Side-chain changes in a minibinder directed at FliT

The target was the flagellar protein FliT from Caloramator. Its site was largely helical, with a hydrophobic stretch running from Ile55 and Leu61 past Leu75 to Phe85, bordered by polar residues such as Asp41, Gln68 and Asn72.

Target sequence: MDAFDILAQYKNISLEILKALSDDEFDNLDTLLDKRQALIDILNNKNKNQIKKIIEDLNLLELETKIQNLLNEKLQSLRNQLKNFNEKKSAAKAYTNKENLDSIFLNKKF

The starting design, an 88-residue minibinder, lay against this surface mainly through its second helix.

Starting sequence: MDLKNMSPKEKQQLINEKLREFRQKSKQQMELVKDKIKIIEEVEEEEDDDDDDDDDDDVKEKLYQFLRPYYKALKVQIKIYDIVDDNQ

Predicted structure:
């Protein structure tokens, strides 16, 4: 495969990743990223000036920026969900120091 | 001193400078992601020791399942930026 064919496949997979992130469909995301990694590993023996020109011609850095922005948004959303759970745990610890009366409601989830 | 007066050499220098800034920003985000992965792994270890109130297992599992592809995406991005930048 020449450098253009490799980077053209990289672009197509990057568009699939962008669509998967936009649709919140993460099941294939790890596989798509493994395919991108394999394509980059093949580039090791290619001319770097040629690769740089193709990256610019295909506008791949713009795609990387869009993917990273979506990844950061999804990461931040998950971090916020986990932070809300941790705040509930800290509040439960403060109540435990008073009496065990309210712990019945917290433990009654099971 | 207008933007229209840029020679091809000056345009290439500007492009290279912006690529370096973008690569530096991506490396900083990669370090932040590594710190987040450590936090998630510490939460998983706490879950192994702590079986009290496990309602957040779904959130932790989703976060861990997302951080692996997140880390893989950043590693590829840094490699492609390194290929573009001949000076590093």
């Amino acid at each position: 495969m020449d450098a253009f064919d490799i980077l053209a496949q990289y672009k197509n997979i990057s568009l699939e990743i962008l669509k998967a992130l936009s649709d919140d469909e993460f099941d294939n995301l790890d596989t798509l990223l493994d395919k991108r990694q394999a394509l980059i590993d093949i580039l090791n023996n290619k001319n770097k000036n040629q690769i740089k020109k193709i990256i610019e011609d295909l506008n791949l850095l713009e795609l990387e920026t869009k993917i990273q922005n979506l990844l950061n948004e999804k990461l931040q959303s998950l971090r916020n969900q986990l932070k809300n759970f941790n705040e509930k745990k800290s509040a439960a610890k403060a109540y435990t120091n008073k009496e065990n009366l309210d712990s019945i409601f917290l433990n009654k989830k099971f | 001193m207008d933007l229209k007066n840029m020679s091809p050499k000056e345009k290439q220098q500007l492009i290279n400078e912006k690529l370096r800034e973008f690569r530096q920003k991506s490396k900083q985000q990669m370090e932040l992601v590594k710190d987040k992965i450590k936090i998630i792994e510490e939460v998983e270890e706490e879950e192994d020791d702590d079986d009290d109130d496990d309602d957040d297992d779904d959130v932790k599992e989703k976060l861990y399942q997302f951080l692996r592809p997140y880390y893989k995406a950043l590693k590829v991005q840094i490699k492609i930026y390194d290929i573009v930048d001949d000076n590093q």

All structures and binding outcomes came from computation, and none was measured in the laboratory. Each round altered the best design so far, termed the parent.

Round 1. The Pro69Ala and Tyr70Gln variant was predicted to bind far more tightly than the parent. Ala69 only grazed target Leu29, against which the proline had rested. Gln70 preserved the tyrosine's hydrogen bond to target Asn72 and its contact with Leu75, but left Leu71. Removing a proline may have relieved strain in the helix, although neither change was tested alone. Both were carried forward.

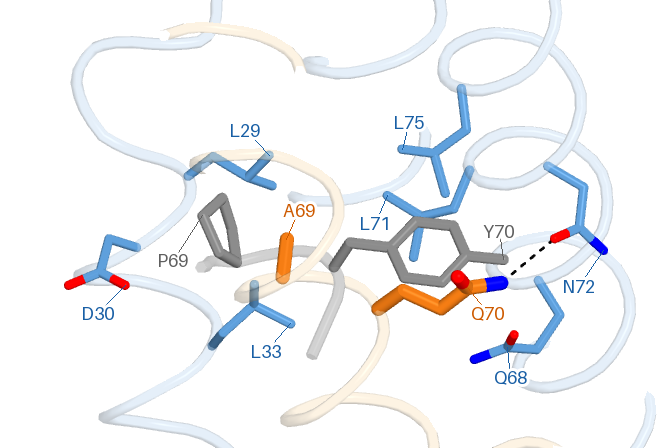
Pro69Ala and Tyr70Gln near target Leu29, Asn72 and Leu75, with old side chains gray, new ones orange and target residues blue. Only one of the repeated predictions is pictured each time, with dashes for its possible hydrogen bonds; a bond that most other predictions lack is treated as absent in the text.

Round 2. With Lys36Leu and Asp51Ser, the modelled hold on the target loosened greatly. In the first helix, Leu36 replaced a like-charge approach to target Arg79 with packing, while loop position 51 had no stable contact before or after. Elsewhere, binder Val59 lost target Leu78 and Leu82, and binder Phe66 lost Leu75, which may have outweighed any relief of repulsion. The parent was retained.

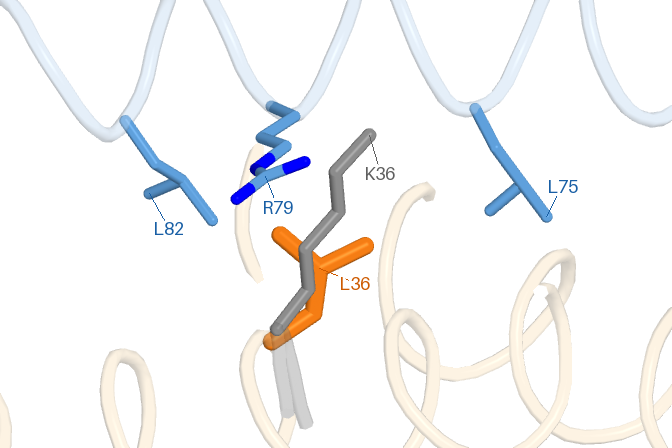
Lys36Leu near target Leu75, Arg79 and Leu82, with the old binder laid onto the new pose.

Round 3. Gln65Val and Gln77Met presumably left the binder on par with the parent in predicted binding. Val65 reached target Phe26 from a previously unengaged position, and Met77 lay against target Glu64 as the glutamine had. The added hydrophobic contact brought no net benefit, and neither change was kept.

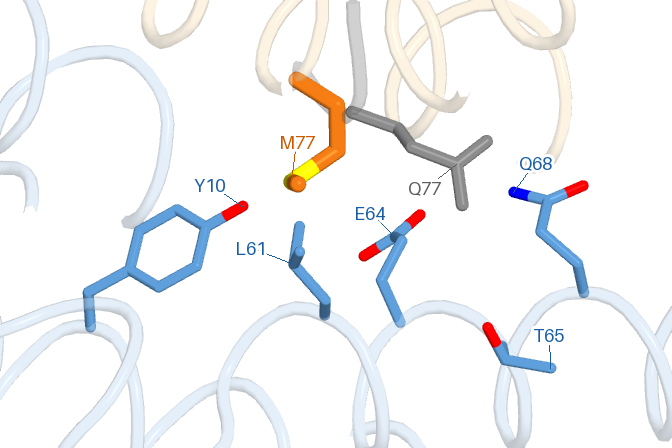
Gln77Met among target Leu61, Glu64 and Gln68.

Round 4. As for Val59Ile and Lys79Gln, the binder was expected to bind about as well as before. Ile59 still met target Leu78, Gln81 and Leu82, though not Phe85. Gln79 stayed against target Ile40 and added a hydrogen bond to Gln37, suggesting that a neutral polar residue could serve here. The parent stood.

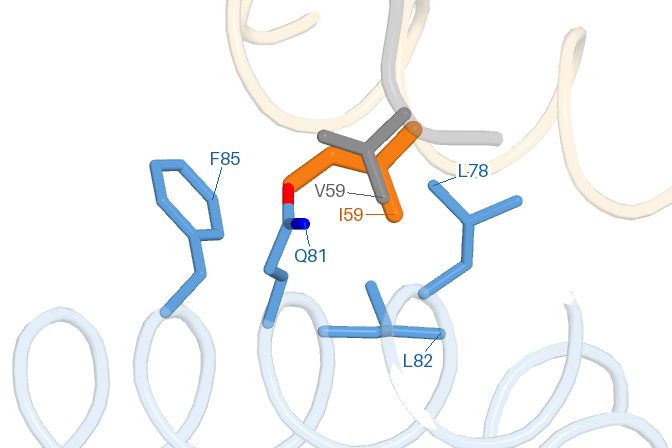
Val59Ile beside target Leu78, Gln81, Leu82 and Phe85.

Round 5. Compared with the parent, the Asp56Val and Ile83Met variant bound more tightly in the prediction. Val56 placed a nonpolar group on target Phe85 where a carboxylate had been, though it lost Leu82. The longer, flexible Met83 kept target Ile51 and Ile55 and also reached Leu43. Either change could plausibly have improved the hydrophobic fit, and the pair entered the parent together.

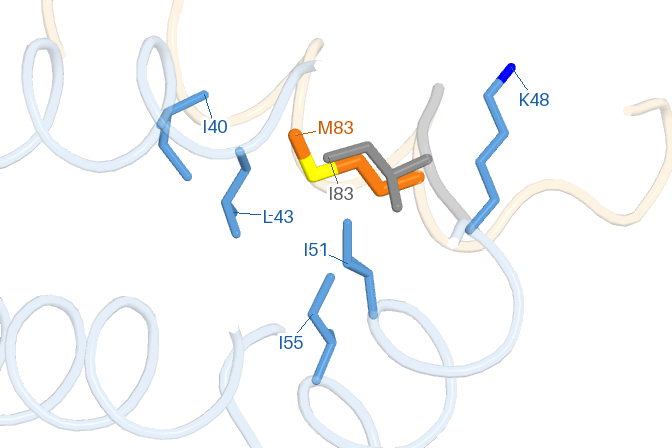
Ile83Met among target Leu43, Ile51 and Ile55.

Round 6. With Leu63Thr and Ala69Val, the computed hold was essentially unchanged. Leu63 had rested on target Leu75, Leu78 and Phe105, whereas the smaller threonine merely brushed the leucines. Val69 made firmer contact than alanine with target Leu33 and Leu71. Loss and gain may have cancelled, and the pair was set aside.

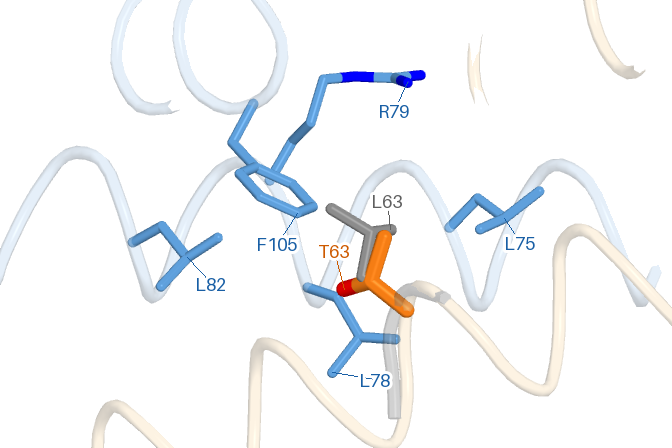
Leu63Thr near target Leu75, Leu78 and Phe105.

Round 7. In predicted binding, Gln88Tyr put the binder level with the parent. The terminal glutamine had scarcely reached target Lys48, and the tyrosine found no lasting partner, so its ring apparently had nothing to bury. Gln88 was retained.

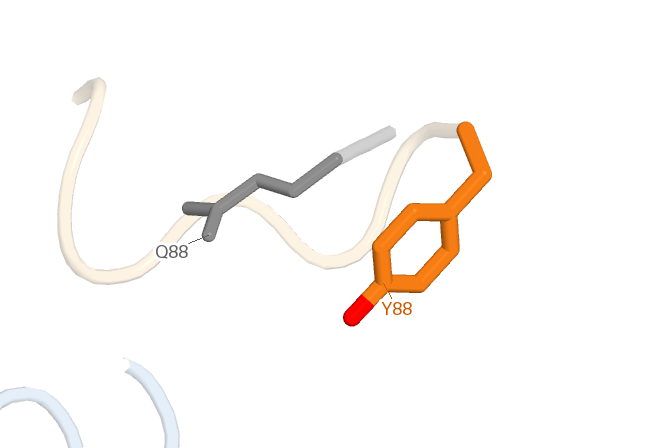
Gln88Tyr, with the old binder laid onto the new pose and no target residue close enough to be drawn.

Round 8. After Met1Gln and Val59Thr, the binder was modelled as binding much as before. Position 1 had no consistent target contact in either form. Thr59, similar to valine in shape, kept target Leu78 and Leu82 and used its hydroxyl to hydrogen-bond with Gln81. The position seemed to tolerate some polarity, but the parent was not replaced.

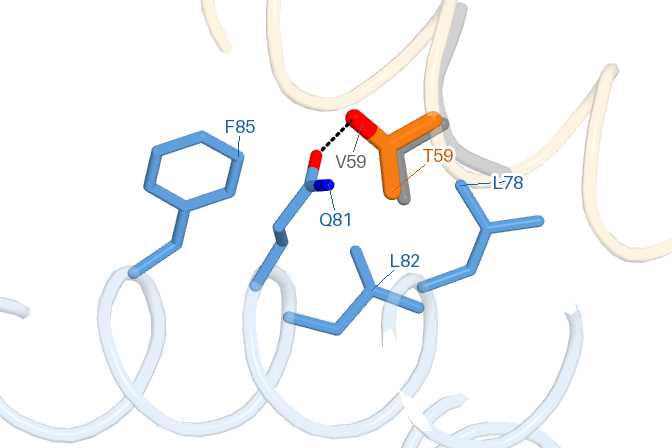
Val59Thr beside target Leu78, Gln81 and Leu82.

Round 9. The Asp55Lys variant and the parent were predicted to bind about equally. Asp55 had only skimmed target Phe85, and the lysine made no persistent contact. Charge reversal probably mattered little so near the edge of the interface, and it was not adopted.

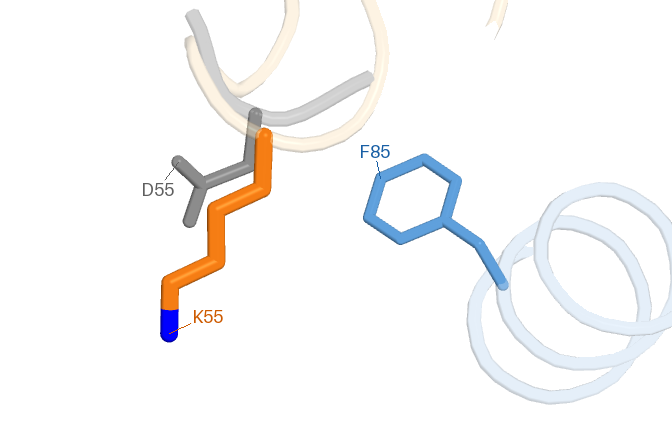
Asp55Lys near target Phe85.

Round 10. With Gln70Asn and Lys79Asp, the predicted hold weakened sharply. The shorter Asn70 still bonded to target Asn72 and touched Leu75. Lys79 had packed on target Ile40 and formed a salt bridge with Asp41; the aspartate gave up both, bonding to Gln37 but facing Asp41 with a like charge. Binder Met83 and Val84 also lost target Ile55. Since glutamine had been tolerated at 79, repulsion was a likely cause, though Asn70 could not be excluded. Both were discarded.

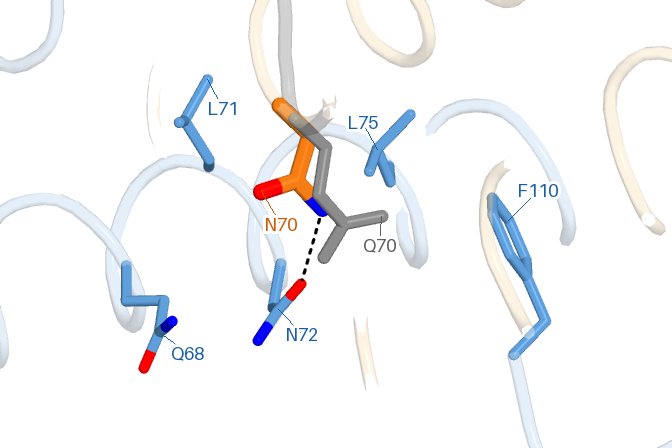
Gln70Asn among target Gln68, Leu71, Asn72 and Leu75.

Round 11. Leu74Ala made the binder far inferior to the parent in predicted binding. The leucine had lain against target Gln68, and alanine was too short to maintain the contact. New interactions elsewhere, including a salt bridge from binder Arg68 to target Asp30, did not compensate. The loss was large for so modest a contact, so the leucine may also have supported the binder's fold. It was kept.

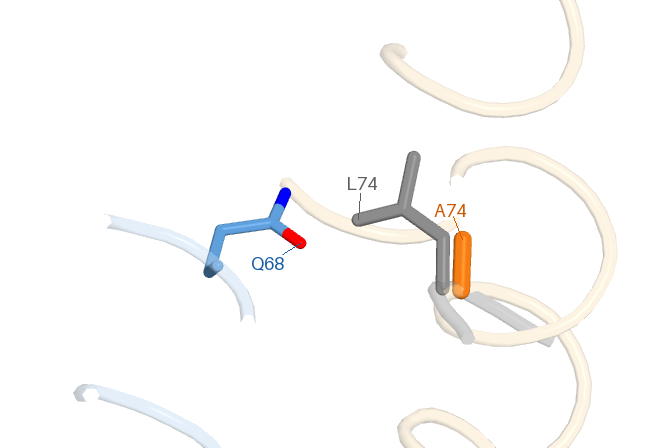
Leu74Ala beside target Gln68.

Round 12. As for Tyr81Leu, the binder ended up binding better in the model. Both residues rested on target Leu61, so the local contacts did not explain the gain, although a compact aliphatic side chain may have fitted more comfortably. Further along the helix, binder Gln70 gained a hydrogen bond to target Gln68. This variant became the parent.

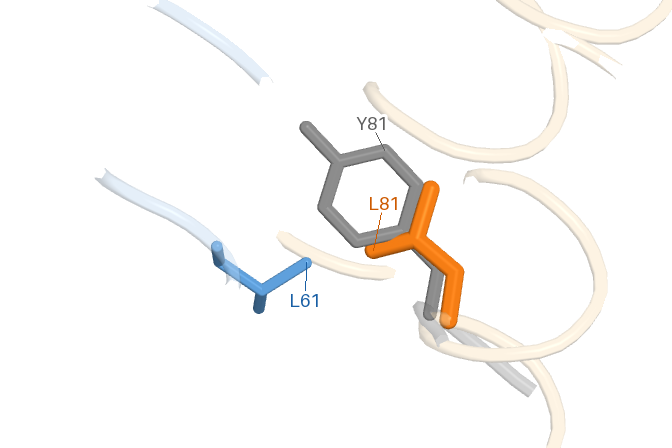
Tyr81Leu against target Leu61.

Round 13. The Gln77His and Ile80Leu variant was expected to bind more weakly than the parent. His77 remained against target Glu64, while Leu80 kept target Tyr10, Ile55 and Leu61 but lost Ile40. The bond between binder Gln70 and target Gln68 also disappeared. This round alone could not apportion the loss, and neither change was kept.

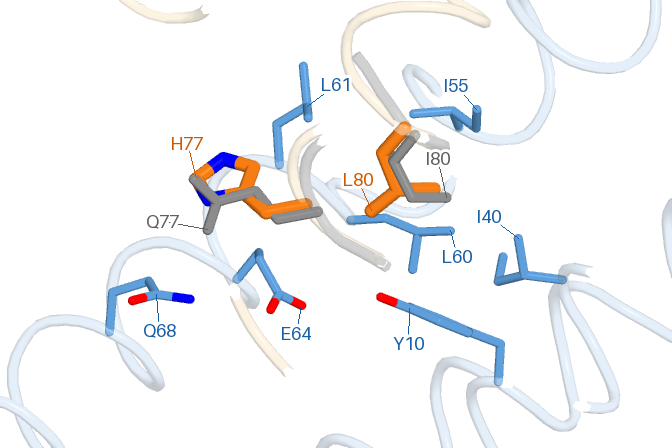
Gln77His and Ile80Leu near target Tyr10, Ile40, Ile55, Leu61 and Glu64.

Round 14. With Lys36Phe and Ala69Trp, the modelled hold loosened. Phe36 packed against target Arg79, removing the like-charge pairing. Trp69 covered target Phe26, Leu29 and Leu33 far more fully than alanine and bonded to Asp30. However, binder Phe66 lost target Leu29, and binder Ile80 and Leu81 lost Leu61. The bulky ring may have displaced the helix, but the other hydrophobic replacement of Lys36 had also accompanied a loss. The parent was retained.

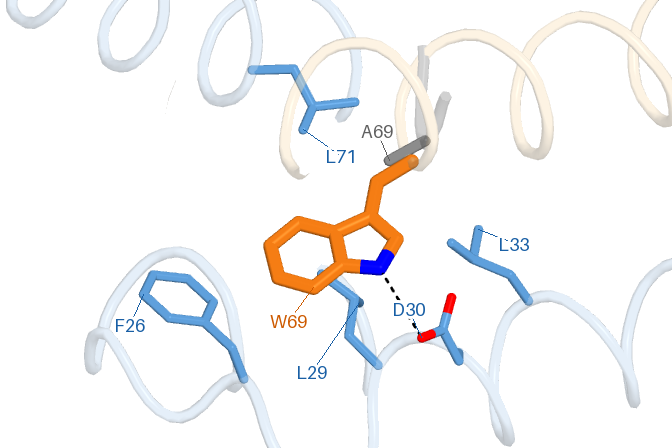
Ala69Trp among target Phe26, Leu29, Asp30 and Leu33.

Round 15. Phe66Leu and Ile80Leu left the binder comparable to the parent in computed binding. Leu66 gave up target Leu29 but kept Phe26, Lys74, Leu75 and Leu78, suggesting that an aromatic ring was not essential. Leu80 again lost target Ile40, this time adding Glu64. The pair was not carried forward.

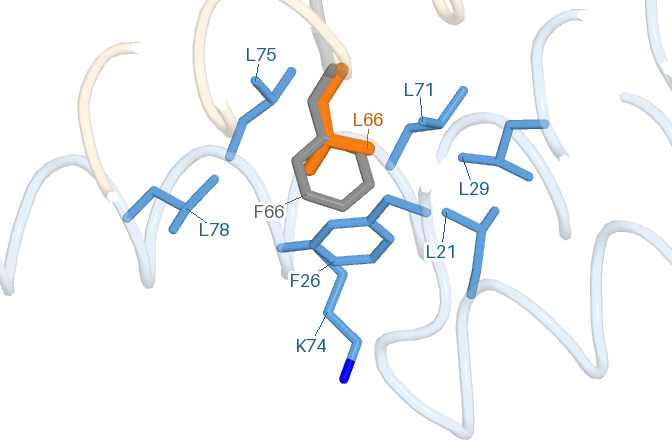
Phe66Leu among target Phe26, Leu29, Leu75 and Leu78.

Round 16. With Gln77His alone, the binder was predicted to bind worse. Histidine still lay against target Glu64, but binder Gln70 again lost its bond to target Gln68. This change was therefore sufficient to account for the decline in round 13. As glutamine and methionine had both been accommodated, the rigid ring seemed a poorer fit than a flexible chain. Gln77 stayed.

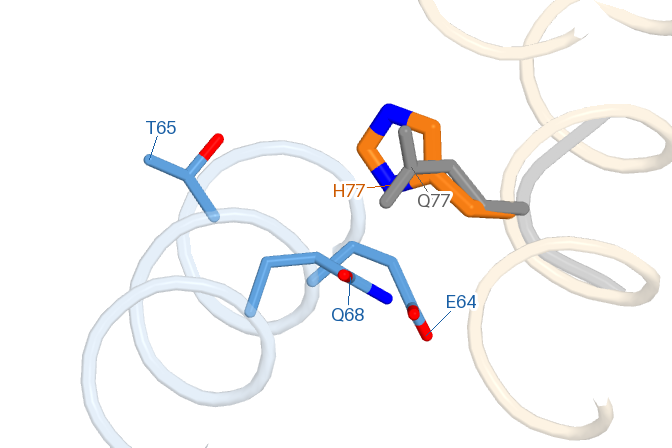
Gln77His near target Glu64, Thr65 and Gln68.

Round 17. The Ala69Pro and Ile80Phe variant was modelled as binding far more weakly than the parent. Pro69 regained target Leu29, and Phe80 reached target Leu7, Leu43 and Leu60 while leaving Leu61. The pose shifted, with binder Phe66, Leu81 and Met83 losing target Leu29, Leu61 and Ile51, respectively. Helix distortion by proline, crowding by phenylalanine, or both could have been responsible. Neither was kept.

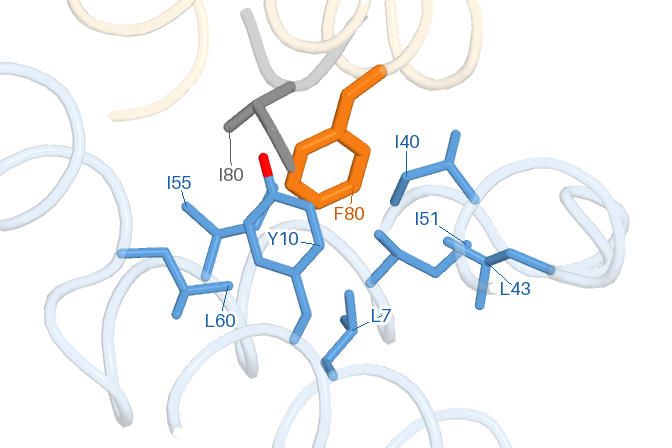
Ile80Phe among target Leu7, Tyr10, Ile40, Leu43, Ile55 and Leu60.

The best design overall was that of round 12, carrying Asp56Val, Pro69Ala, Tyr70Gln, Tyr81Leu and Ile83Met. Its interface was predicted with confidence, and its computed binding was far better than that of the starting design.

Final sequence: MDLKNMSPKEKQQLINEKLREFRQKSKQQMELVKDKIKIIEEVEEEEDDDDDDDDVDDVKEKLYQFLRAQYKALKVQIKILDMVDDNQ

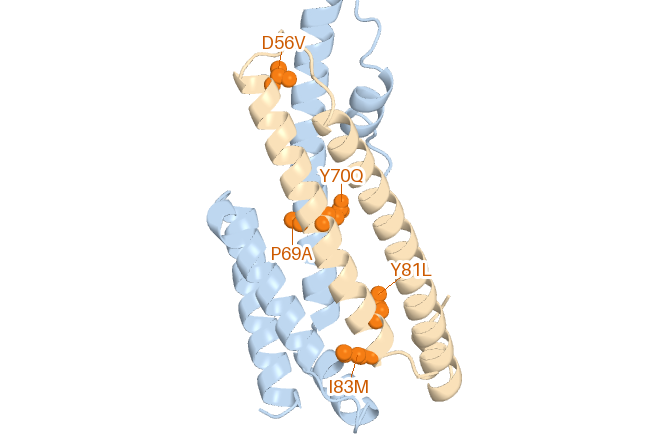
The final complex, with the target pale blue, the binder pale orange and side chains that differ from the start as orange spheres.

Taken together, the predictions favored a long binder helix lined with moderately sized hydrophobic side chains. Val56 and Val59 covered the target's Phe85 and Leu82 end, with isoleucine or threonine tolerated at 59, and phenylalanine or leucine at 66 met target Phe26, Leu75 and Leu78. At the other end, isoleucine or leucine at 80, with Leu81, Met83 and Val84, engaged the patch formed by target Tyr10, Ile51, Ile55 and Leu61. Between them, the models favored a small residue at 69, glutamine at 70 to bond with target Gln68 and Asn72, leucine at 74, and a flexible chain at 77. Binder Lys72 and Lys79 complemented target Asp30, Asp34 and Asp41.

The predictions argued most directly against truncating binder Leu74 or placing histidine at 77. On the weaker evidence of paired changes, they also disfavored an acid at 79, proline or tryptophan at 69, phenylalanine at 80 and hydrophobic replacements for Lys36. Added local contact was of little value when the rest of the helix lost its packing.